The chemical problem posed by this site on the SKP1-like protein of pineapple (Ananas comosus) was its mixed surface. Mostly helical, it set many acidic side chains beside nonpolar and aromatic ones, so a binder had to cover greasy patches without stranding nearby charges.

Target sequence: MGSEQQETQKRMVKIRSYDGVVVEVPEAVAIQSVVIKHVVEDVGVEDPIPTPNVVGDVLSKVFEYCTKHAEFDATTAAAAAVKSGPNDEPTAAAAAAAAMEKMENWDRQFINLPLDTLHDVLNAADYLEIQGLLDLCLDKVASAITQKTAEVIRRDFNIQNDFTPEEEEAVRREHSWAHHDAD

Starting design, a 94-residue minibinder: MRREEREEREERLRRIRRRVYRELKREVEERRERRLEGLYEALVKRLKEKGSELDEETILEIFENSLLYRRVSVAGFMELTKRFEERMERVERQ

Co-folded model of the target and the binder:
Amino acid sequence: MGSEQQETQKRMVKIRSYDGVVVEVPEAVAIQSVVIKHVVEDVGVEDPIPTPNVVGDVLSKVFEYCTKHAEFDATTAAAAAVKSGPNDEPTAAAAAAAAMEKMENWDRQFINLPLDTLHDVLNAADYLEIQGLLDLCLDKVASAITQKTAEVIRRDFNIQNDFTPEEEEAVRREHSWAHHDAD
Amino acid sequence: MRREEREEREERLRRIRRRVYRELKREVEERRERRLEGLYEALVKRLKEKGSELDEETILEIFENSLLYRRVSVAGFMELTKRFEERMERVERQ
Repeated sequence: MGSEQQETQKRMVKIRSYDGVVVEVPEAVAIQSVVIKHVVEDVGVEDPIPTPNVVGDVLSKVFEYCTKHAEFDATTAAAAAVKSGPNDEPTAAAAAAAAMEKMENWDRQFINLPLDTLHDVLNAADYLEIQGLLDLCLDKVASAITQKTAEVIRRDFNIQNDFTPEEEEAVRREHSWAHHDAD
Repeated sequence: MRREEREEREERLRRIRRRVYRELKREVEERRERRLEGLYEALVKRLKEKGSELDEETILEIFENSLLYRRVSVAGFMELTKRFEERMERVERQ
């Protein structure tokens, strides 16, 4: 009885990427995005929620983070609810510190991404308003910058500065027809 | 007469297209500028916290030439295109 009710009470949210990929995650995972949370609250979960500027591979990576952090949140809540004998304050503090360390270690491994992927995930985290992920990405970028001189950064940056043909066309079109709007 | 009505409808749709495009472009560009400003400020804050000695002019140059700046800009164009197509499909069905 209880297990069947728990299964039927878990809502799933579908998110559609720019390129049409649909990612399906539990509502608790999806609503770590403030943007998605507002859509779920206003419209519900019946139709896929479009993310018109996030490609499917990036969207999947973002929800990998959200899924793991939903697990950490649940573990932290369970640890805080644990009761033990007298003088349990040091034990509760040790459990909280251990959970935080696991989260920090996982984050460190997760964010060890190729530069292009890191920037795509950062952009998506900002767009979807996933503050924890955005902070993690920004810290990684800042760390990379502080490890190099300004001249080295400029050189490396220019060498790796490639638009895809699709991206170049999008930028070119914006520039071209933006001048016609003055008419 | 029916020809004239069709031509008047097509002219009205063209005016609506221009208005909708201008409206959506403004919204997307305003959001893009807010995002870029916020990301720049957040990056500067973190660089200072890590003890960076880069001056403000250098940081701005790094940011404006960054993959991040371009990803946000391209994402704005992608969003505008999708929203414009969807909005005009609804209008043209009327």

All structures were predicted, and every verdict on binding came from scoring their interfaces rather than from experiment. Each candidate carried replacements in the binder and was compared with the reference, the best design up to that point.

## Candidate 1

R31->H ranked about level with the starting design. In the binder's first helix, arginine had only grazed target Y127, whereas histidine packed against it. The closer contact brought no predicted gain, and the reference stayed.

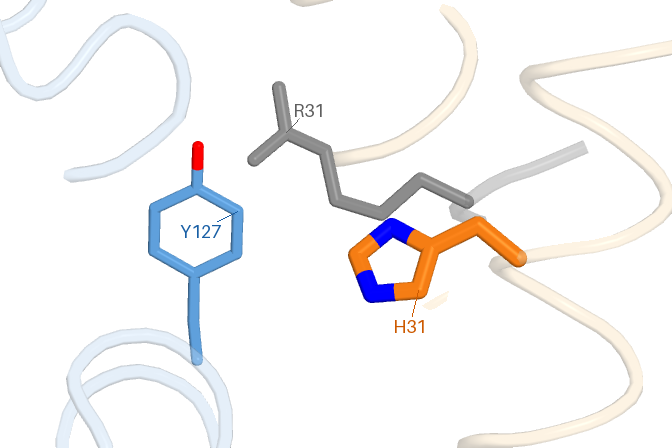
R31->H beside target Y127, with the old side chain gray, the new one orange and target residues blue. In every panel, a dashed line is a polar contact in that particular model; the description keeps to bonds found in a majority of the models.

## Candidate 2

R35->Q + L67->R + M78->Y + E79->I was predicted to bind far worse and could not be placed reliably. Binder R35 had hydrogen-bonded to target N123 and formed a salt bridge with D126, which neutral glutamine could not do. In the third helix, L67 had rested on target H119 and M78 on Y18 and N53, while E79 was marginal. No single replacement could be blamed.

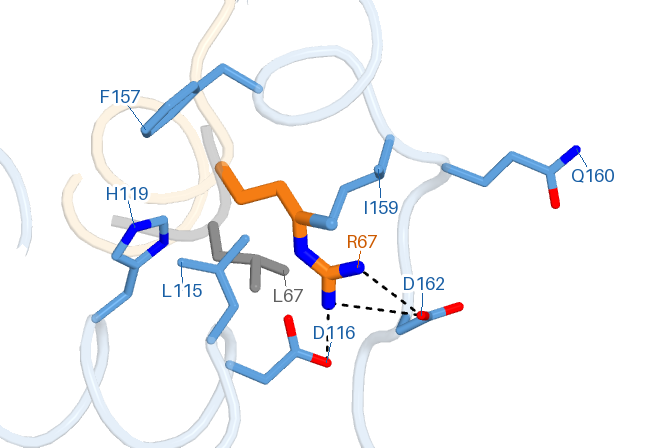
L67->R near target D116, H119 and D162.

## Candidate 3

Y21->N + R70->I + R71->P + F77->W ranked far lower, with no dependable pose. Binder Y21 had packed on target W177, and F77 on A170 and E174. Binder R70 had hydrogen-bonded to target N161, and R71 had paired with D120 and E167. Removing both charges and putting proline within the third helix were plausible causes.

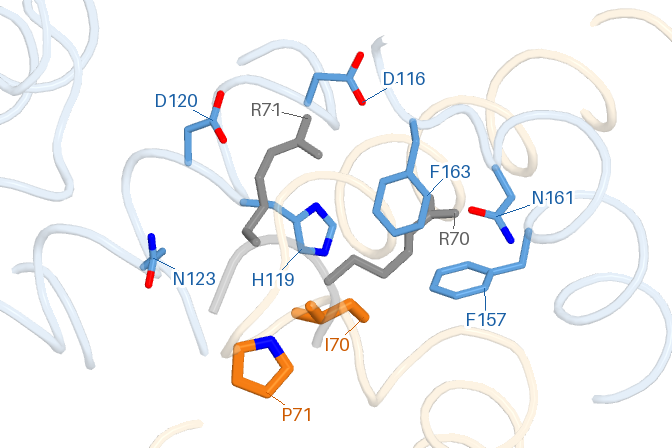
R70->I + R71->P laid onto the reference pose, near target D120, N123 and N161.

## Candidate 4

L43->N + R46->T + E61->D was expected to be a much weaker binder, and its position was uncertain. Binder L43 had covered target A142 and I145, a poor setting for polar asparagine. Binder R46 and E61 had formed salt bridges with target D135 and R154, respectively; threonine lacked the charge, and aspartate had less reach.

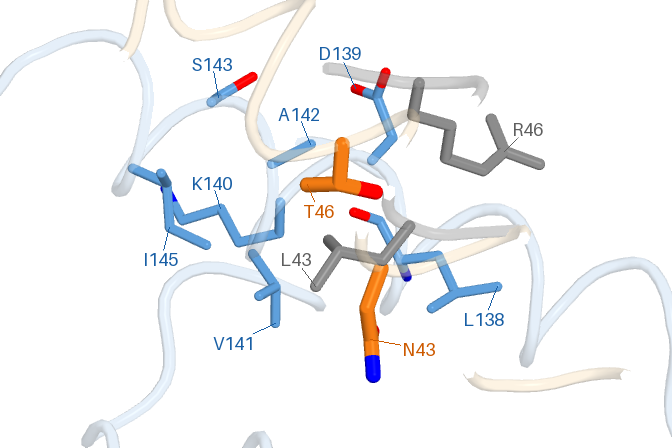
L43->N + R46->T laid onto the reference pose, near target L138, A142 and I145.

## Candidate 5

L67->M left the ranking essentially unchanged. Methionine kept leucine's contact with target H119 and also reached D116. Binder R71 gained a salt bridge to target D116 but stopped packing on N123. Either nonpolar side chain seemed acceptable, and leucine stayed.

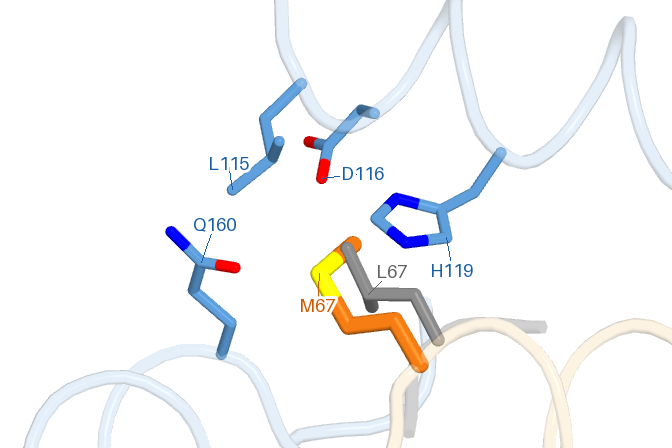
L67->M beside target D116 and H119.

## Candidate 6

R22->N + R35->Y + L39->D + R46->K was predicted to bind much worse and yielded no trustworthy pose. Binder R22 had lacked a steady contact, and lysine preserved the charge at 46. The likelier trouble lay at target D126, which lost its partner R35 and faced another acid where binder L39 had packed.

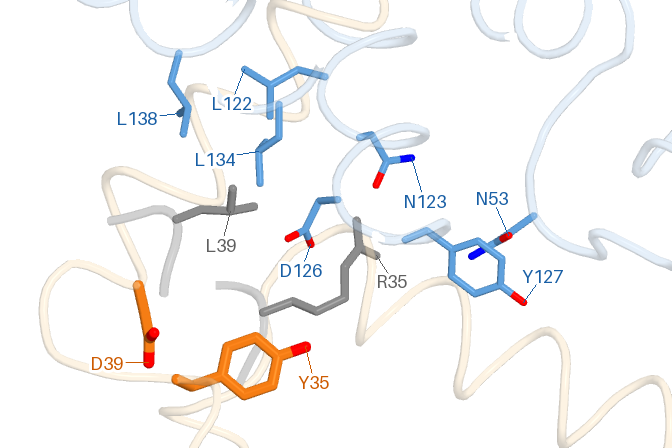
R35->Y + L39->D laid onto the reference pose, near target N123, D126 and Y127.

## Candidate 7

Y21->A + K25->P + R35->W + L43->E ranked far below the reference, without a reliable placement. These first-helix replacements removed the ring that met target W177 and the charge that met D126, and aimed an acid at A142 and I145. Binder K25 had barely reached the target, but proline there may have distorted the helix.

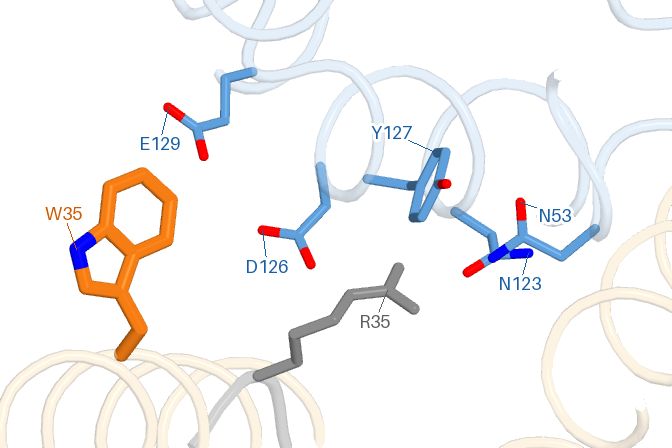
R35->W laid onto the reference pose, near target N123, D126 and Y127.

## Candidate 8

E29->H was expected to be a weaker binder. Glutamate in the first helix had sat near the like charge of target E174, so removing it might have offered relief. Yet histidine found no steady partner, and binder R71 stopped packing on target N123. The contacts did not clearly explain the decline.

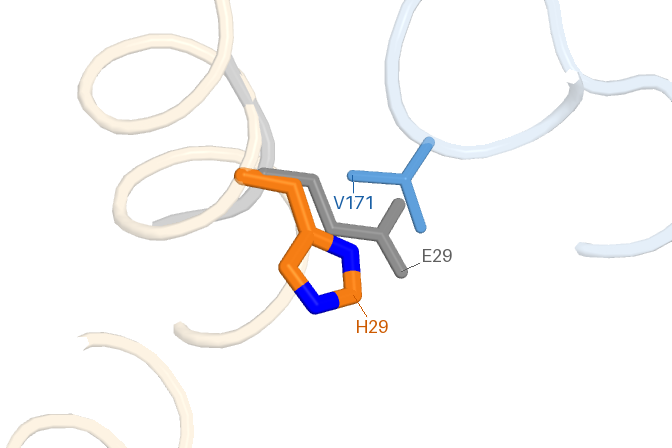
E29->H near target V171, with the old binder laid onto the new pose.

## Candidate 9

R31->L + L39->V + L47->T ranked much lower and gave no credible pose. Binder R31 had been peripheral, but L39 had packed on target D126, and L47 on A142 and I145. Valine and threonine, shorter and less suited to helices, may have loosened that packing.

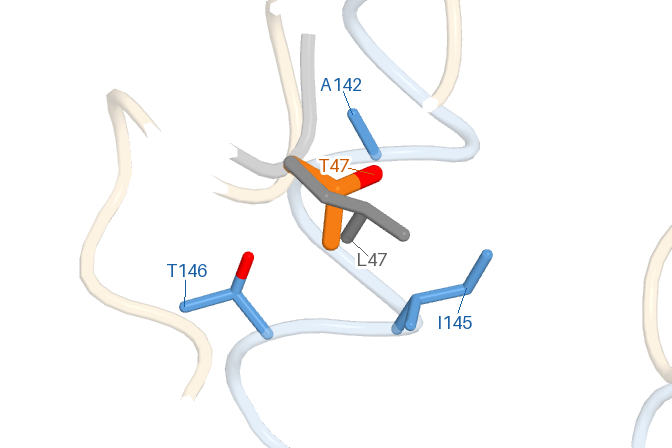
L47->T near target A142, I145 and T146.

## Candidate 10

R35->Q + L67->R + F77->A + M78->L was predicted to bind worse. Binder Q35 hydrogen-bonded to target D126 but lost arginine's salt bridge and its bonds to N123. Binder R67 traded target H119 for salt bridges with D116 and D162. Binder A77 touched target A170 and V171, while L78 left Y18 and N53 for A170. The new charge pairs apparently did not offset the losses, and the starting design remained the reference.

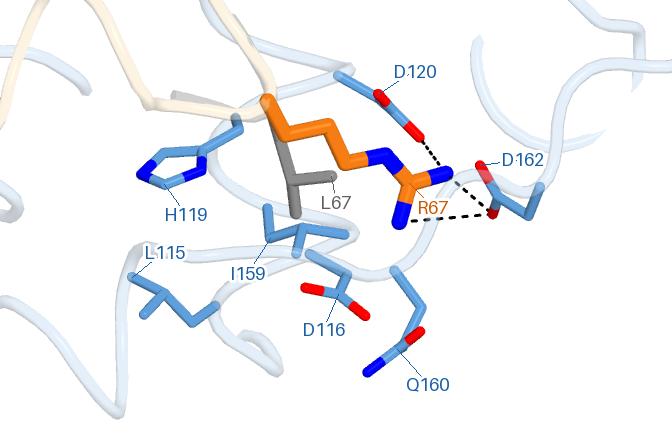
L67->R among target D116, I159 and D162.

## Candidate 11

R71->K was predicted to bind better and became the reference. Lysine kept the salt bridges from the third helix to target D120 and E167 and added D116, while its backbone hydrogen-bonded to N123. Since both side chains were positive, the smaller lysine tip probably fitted this acidic cluster better.

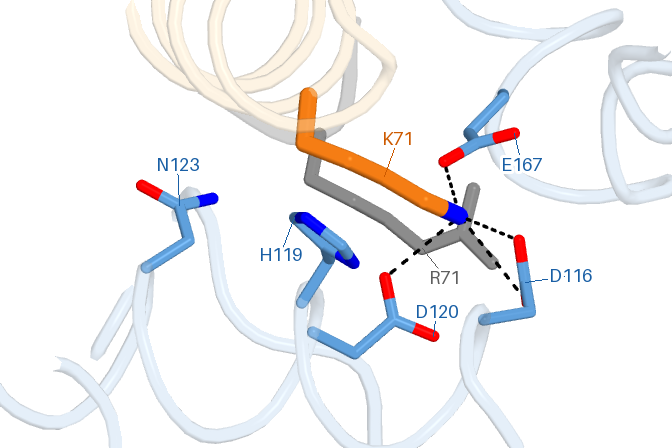
R71->K among target D116, D120, N123 and E167.

## Candidate 12

R71->K was now in place, and adding L43->Q made for a far weaker predicted binder with no reliable pose. This lone replacement put a polar amide where leucine had covered target A142 and I145. Together with the earlier asparagine and glutamate variants, it suggested that this position needed a hydrophobic side chain.

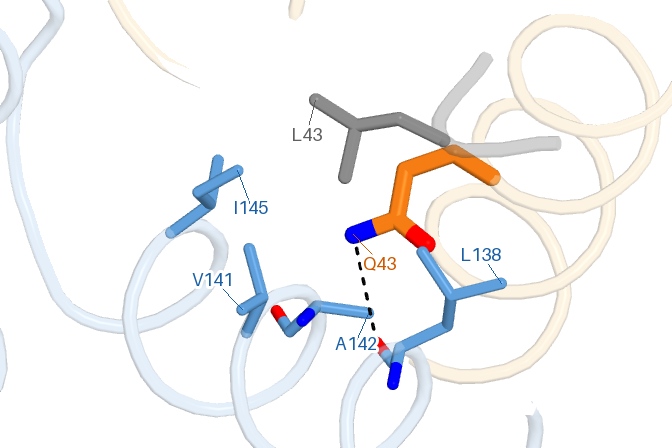
L43->Q near target L138, A142 and I145.

## Candidate 13

V20->I + F77->I + K82->Y ranked higher, and all three were carried forward. Binder position 20 made no steady contact either way. Where F77 had met target E174, isoleucine also packed on the nonpolar A170 and V171. Binder Y82 gave up lysine's contacts with target Y18 and lay against P50 as well as P52, prolines being good partners for aromatic rings. Either change in packing could have supplied the gain.

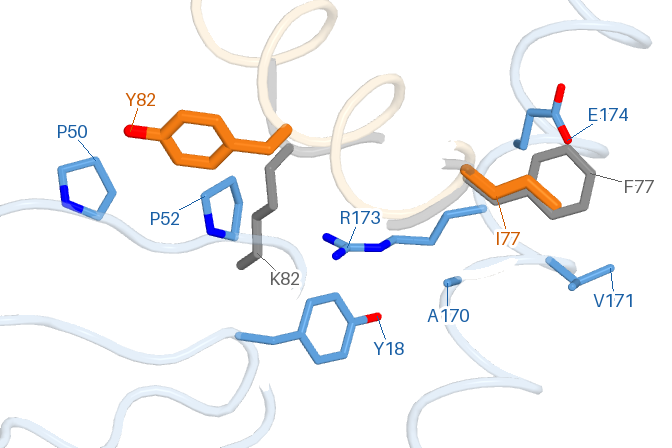
F77->I + K82->Y near target P50, P52, A170, V171 and E174.

## Candidate 14

R17->E was predicted to bind far worse, although neither side chain at this first-helix position held a steady target contact. The pose shifted: binder R70 left target F163, M78 left E166, and K71 lost its backbone bond to N123. Reversing a charge near an acidic target may have acted at long range, but local contacts offered no explanation.

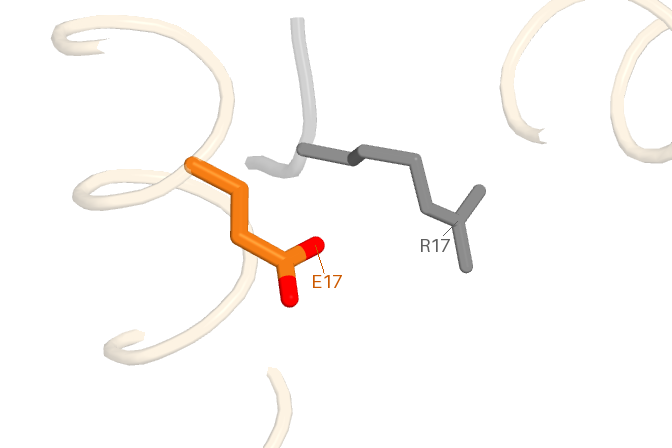
R17->E with the old binder laid onto the new pose and no target residue close enough to draw.

## Candidate 15

R35->K + R70->I + A75->L + E85->D fell far below the reference in rank. Binder K35 kept the bonds to target N123 and D126, though not the packing on Y127, and L75 touched N123 as well as N53. Binder I70 lost arginine's hydrogen bonds to the backbone of target N161 and D162, and D85 lost glutamate's hold on R173 and W177. Those losses were the likeliest causes, though neither was isolated.

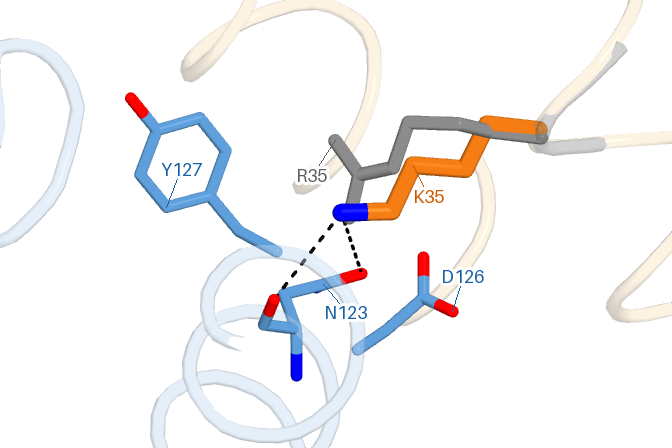
R35->K beside target N123, D126 and Y127.

## Candidate 16

R17->T + K71->R + T81->Q was expected to be a weaker binder. Binder T17 had no steady contact, while Q81 still packed on target R173, reached A170 and hydrogen-bonded to Y18. Binder R71 kept the salt bridge to target D120 but lost E167. This fitted the earlier preference for lysine, although the other replacements may have contributed.

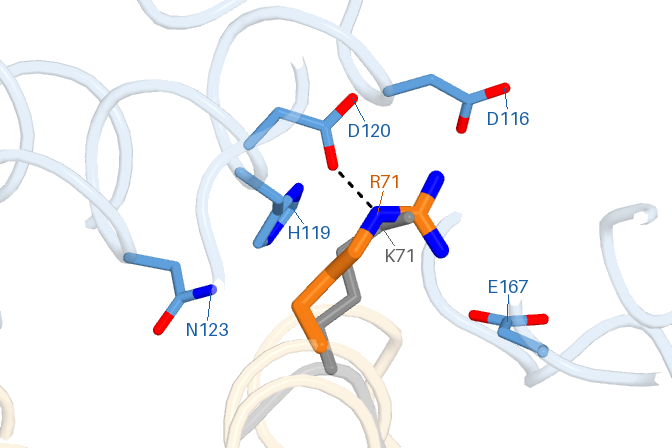
K71->R among target D116, D120 and E167.

## Candidate 17

R31->K + L67->P + S73->T + A75->S was predicted to bind better and became the reference. Binder K31 gained packing on target Y127, S75 added a hydrogen bond to N123, and position 73 still had no steady contact. Binder P67 packed on target H119 and F157, giving up leucine's D116 contact and backbone bond to F157. It sat at the start of the third helix, where proline is usually well tolerated. The credit could not be divided.

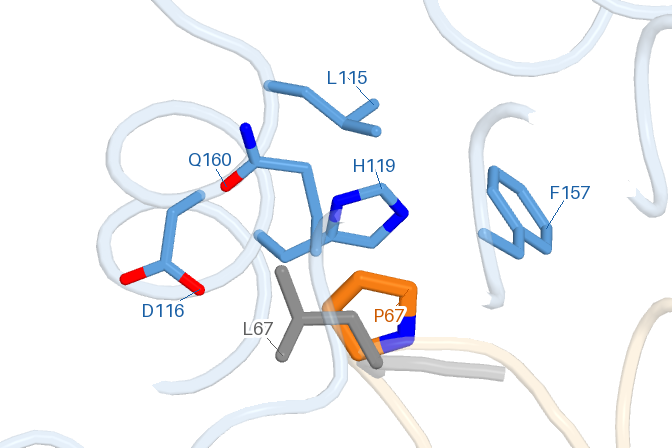
L67->P beside target H119 and F157.

## Candidate 18

S75->A ranked about the same, so serine stayed. Alanine still packed on target N53 but could not hydrogen-bond to N123. That bond therefore seemed to add little, pointing to the other replacements as the source of the preceding gain.

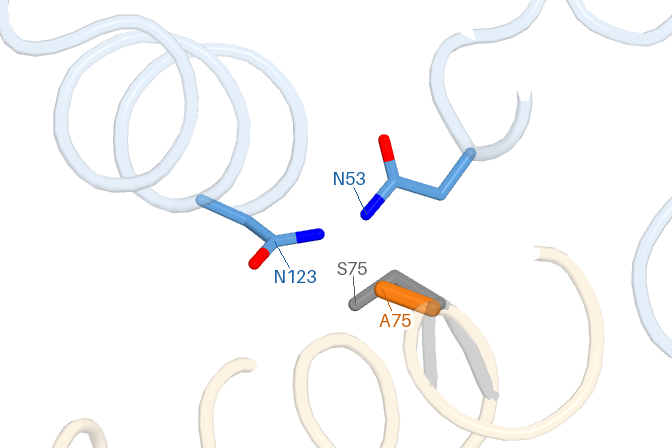
S75->A beside target N53 and N123.

## The design and its target

The best design overall was candidate 17, carrying V20->I + R31->K + L67->P + R71->K + S73->T + A75->S + F77->I + K82->Y. It ranked far higher than the starting design, with a confidently predicted interface.

Final sequence: MRREEREEREERLRRIRRRIYRELKREVEEKRERRLEGLYEALVKRLKEKGSELDEETILEIFENSPLYRKVTVSGIMELTYRFEERMERVERQ

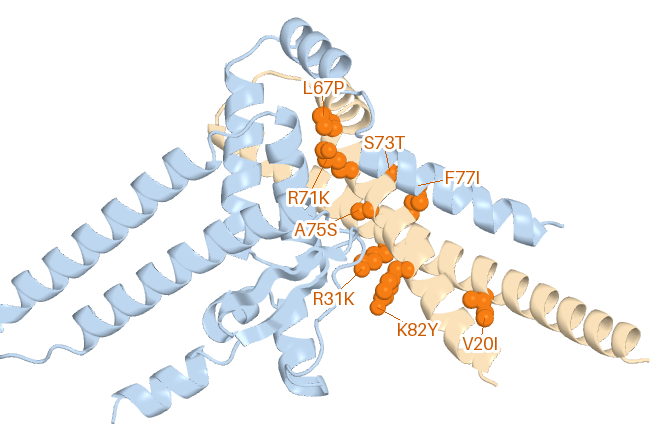
The final complex, with the target pale blue, the binder pale orange and side chains that differ from the start as orange spheres.

The predictions favored hydrophobic cover for target A142 and I145, supplied by binder L43 and L47, with the clearest evidence at 43. They also favored positive side chains facing the target's acids: binder K71 at D116, D120 and E167, R70 beside it, R35 at D126 and R46 at D135. Only the preference for lysine at 71 was tested alone among these.

Around that core, the favored design placed binder Y21 on target W177, I77 on V171 and Y82 on P50 and P52, and paired binder E61 and E85 with target R154 and R173. Binder positions 31, 67 and 75 tolerated some variety.

The predictions argued against a polar residue at binder position 43, histidine at 29 and an acid at 17, where arginine packed on target D181 in the final model. With less certainty, they also disfavored removing the positive charge at 35 or 70 and placing proline in the middle of a helix.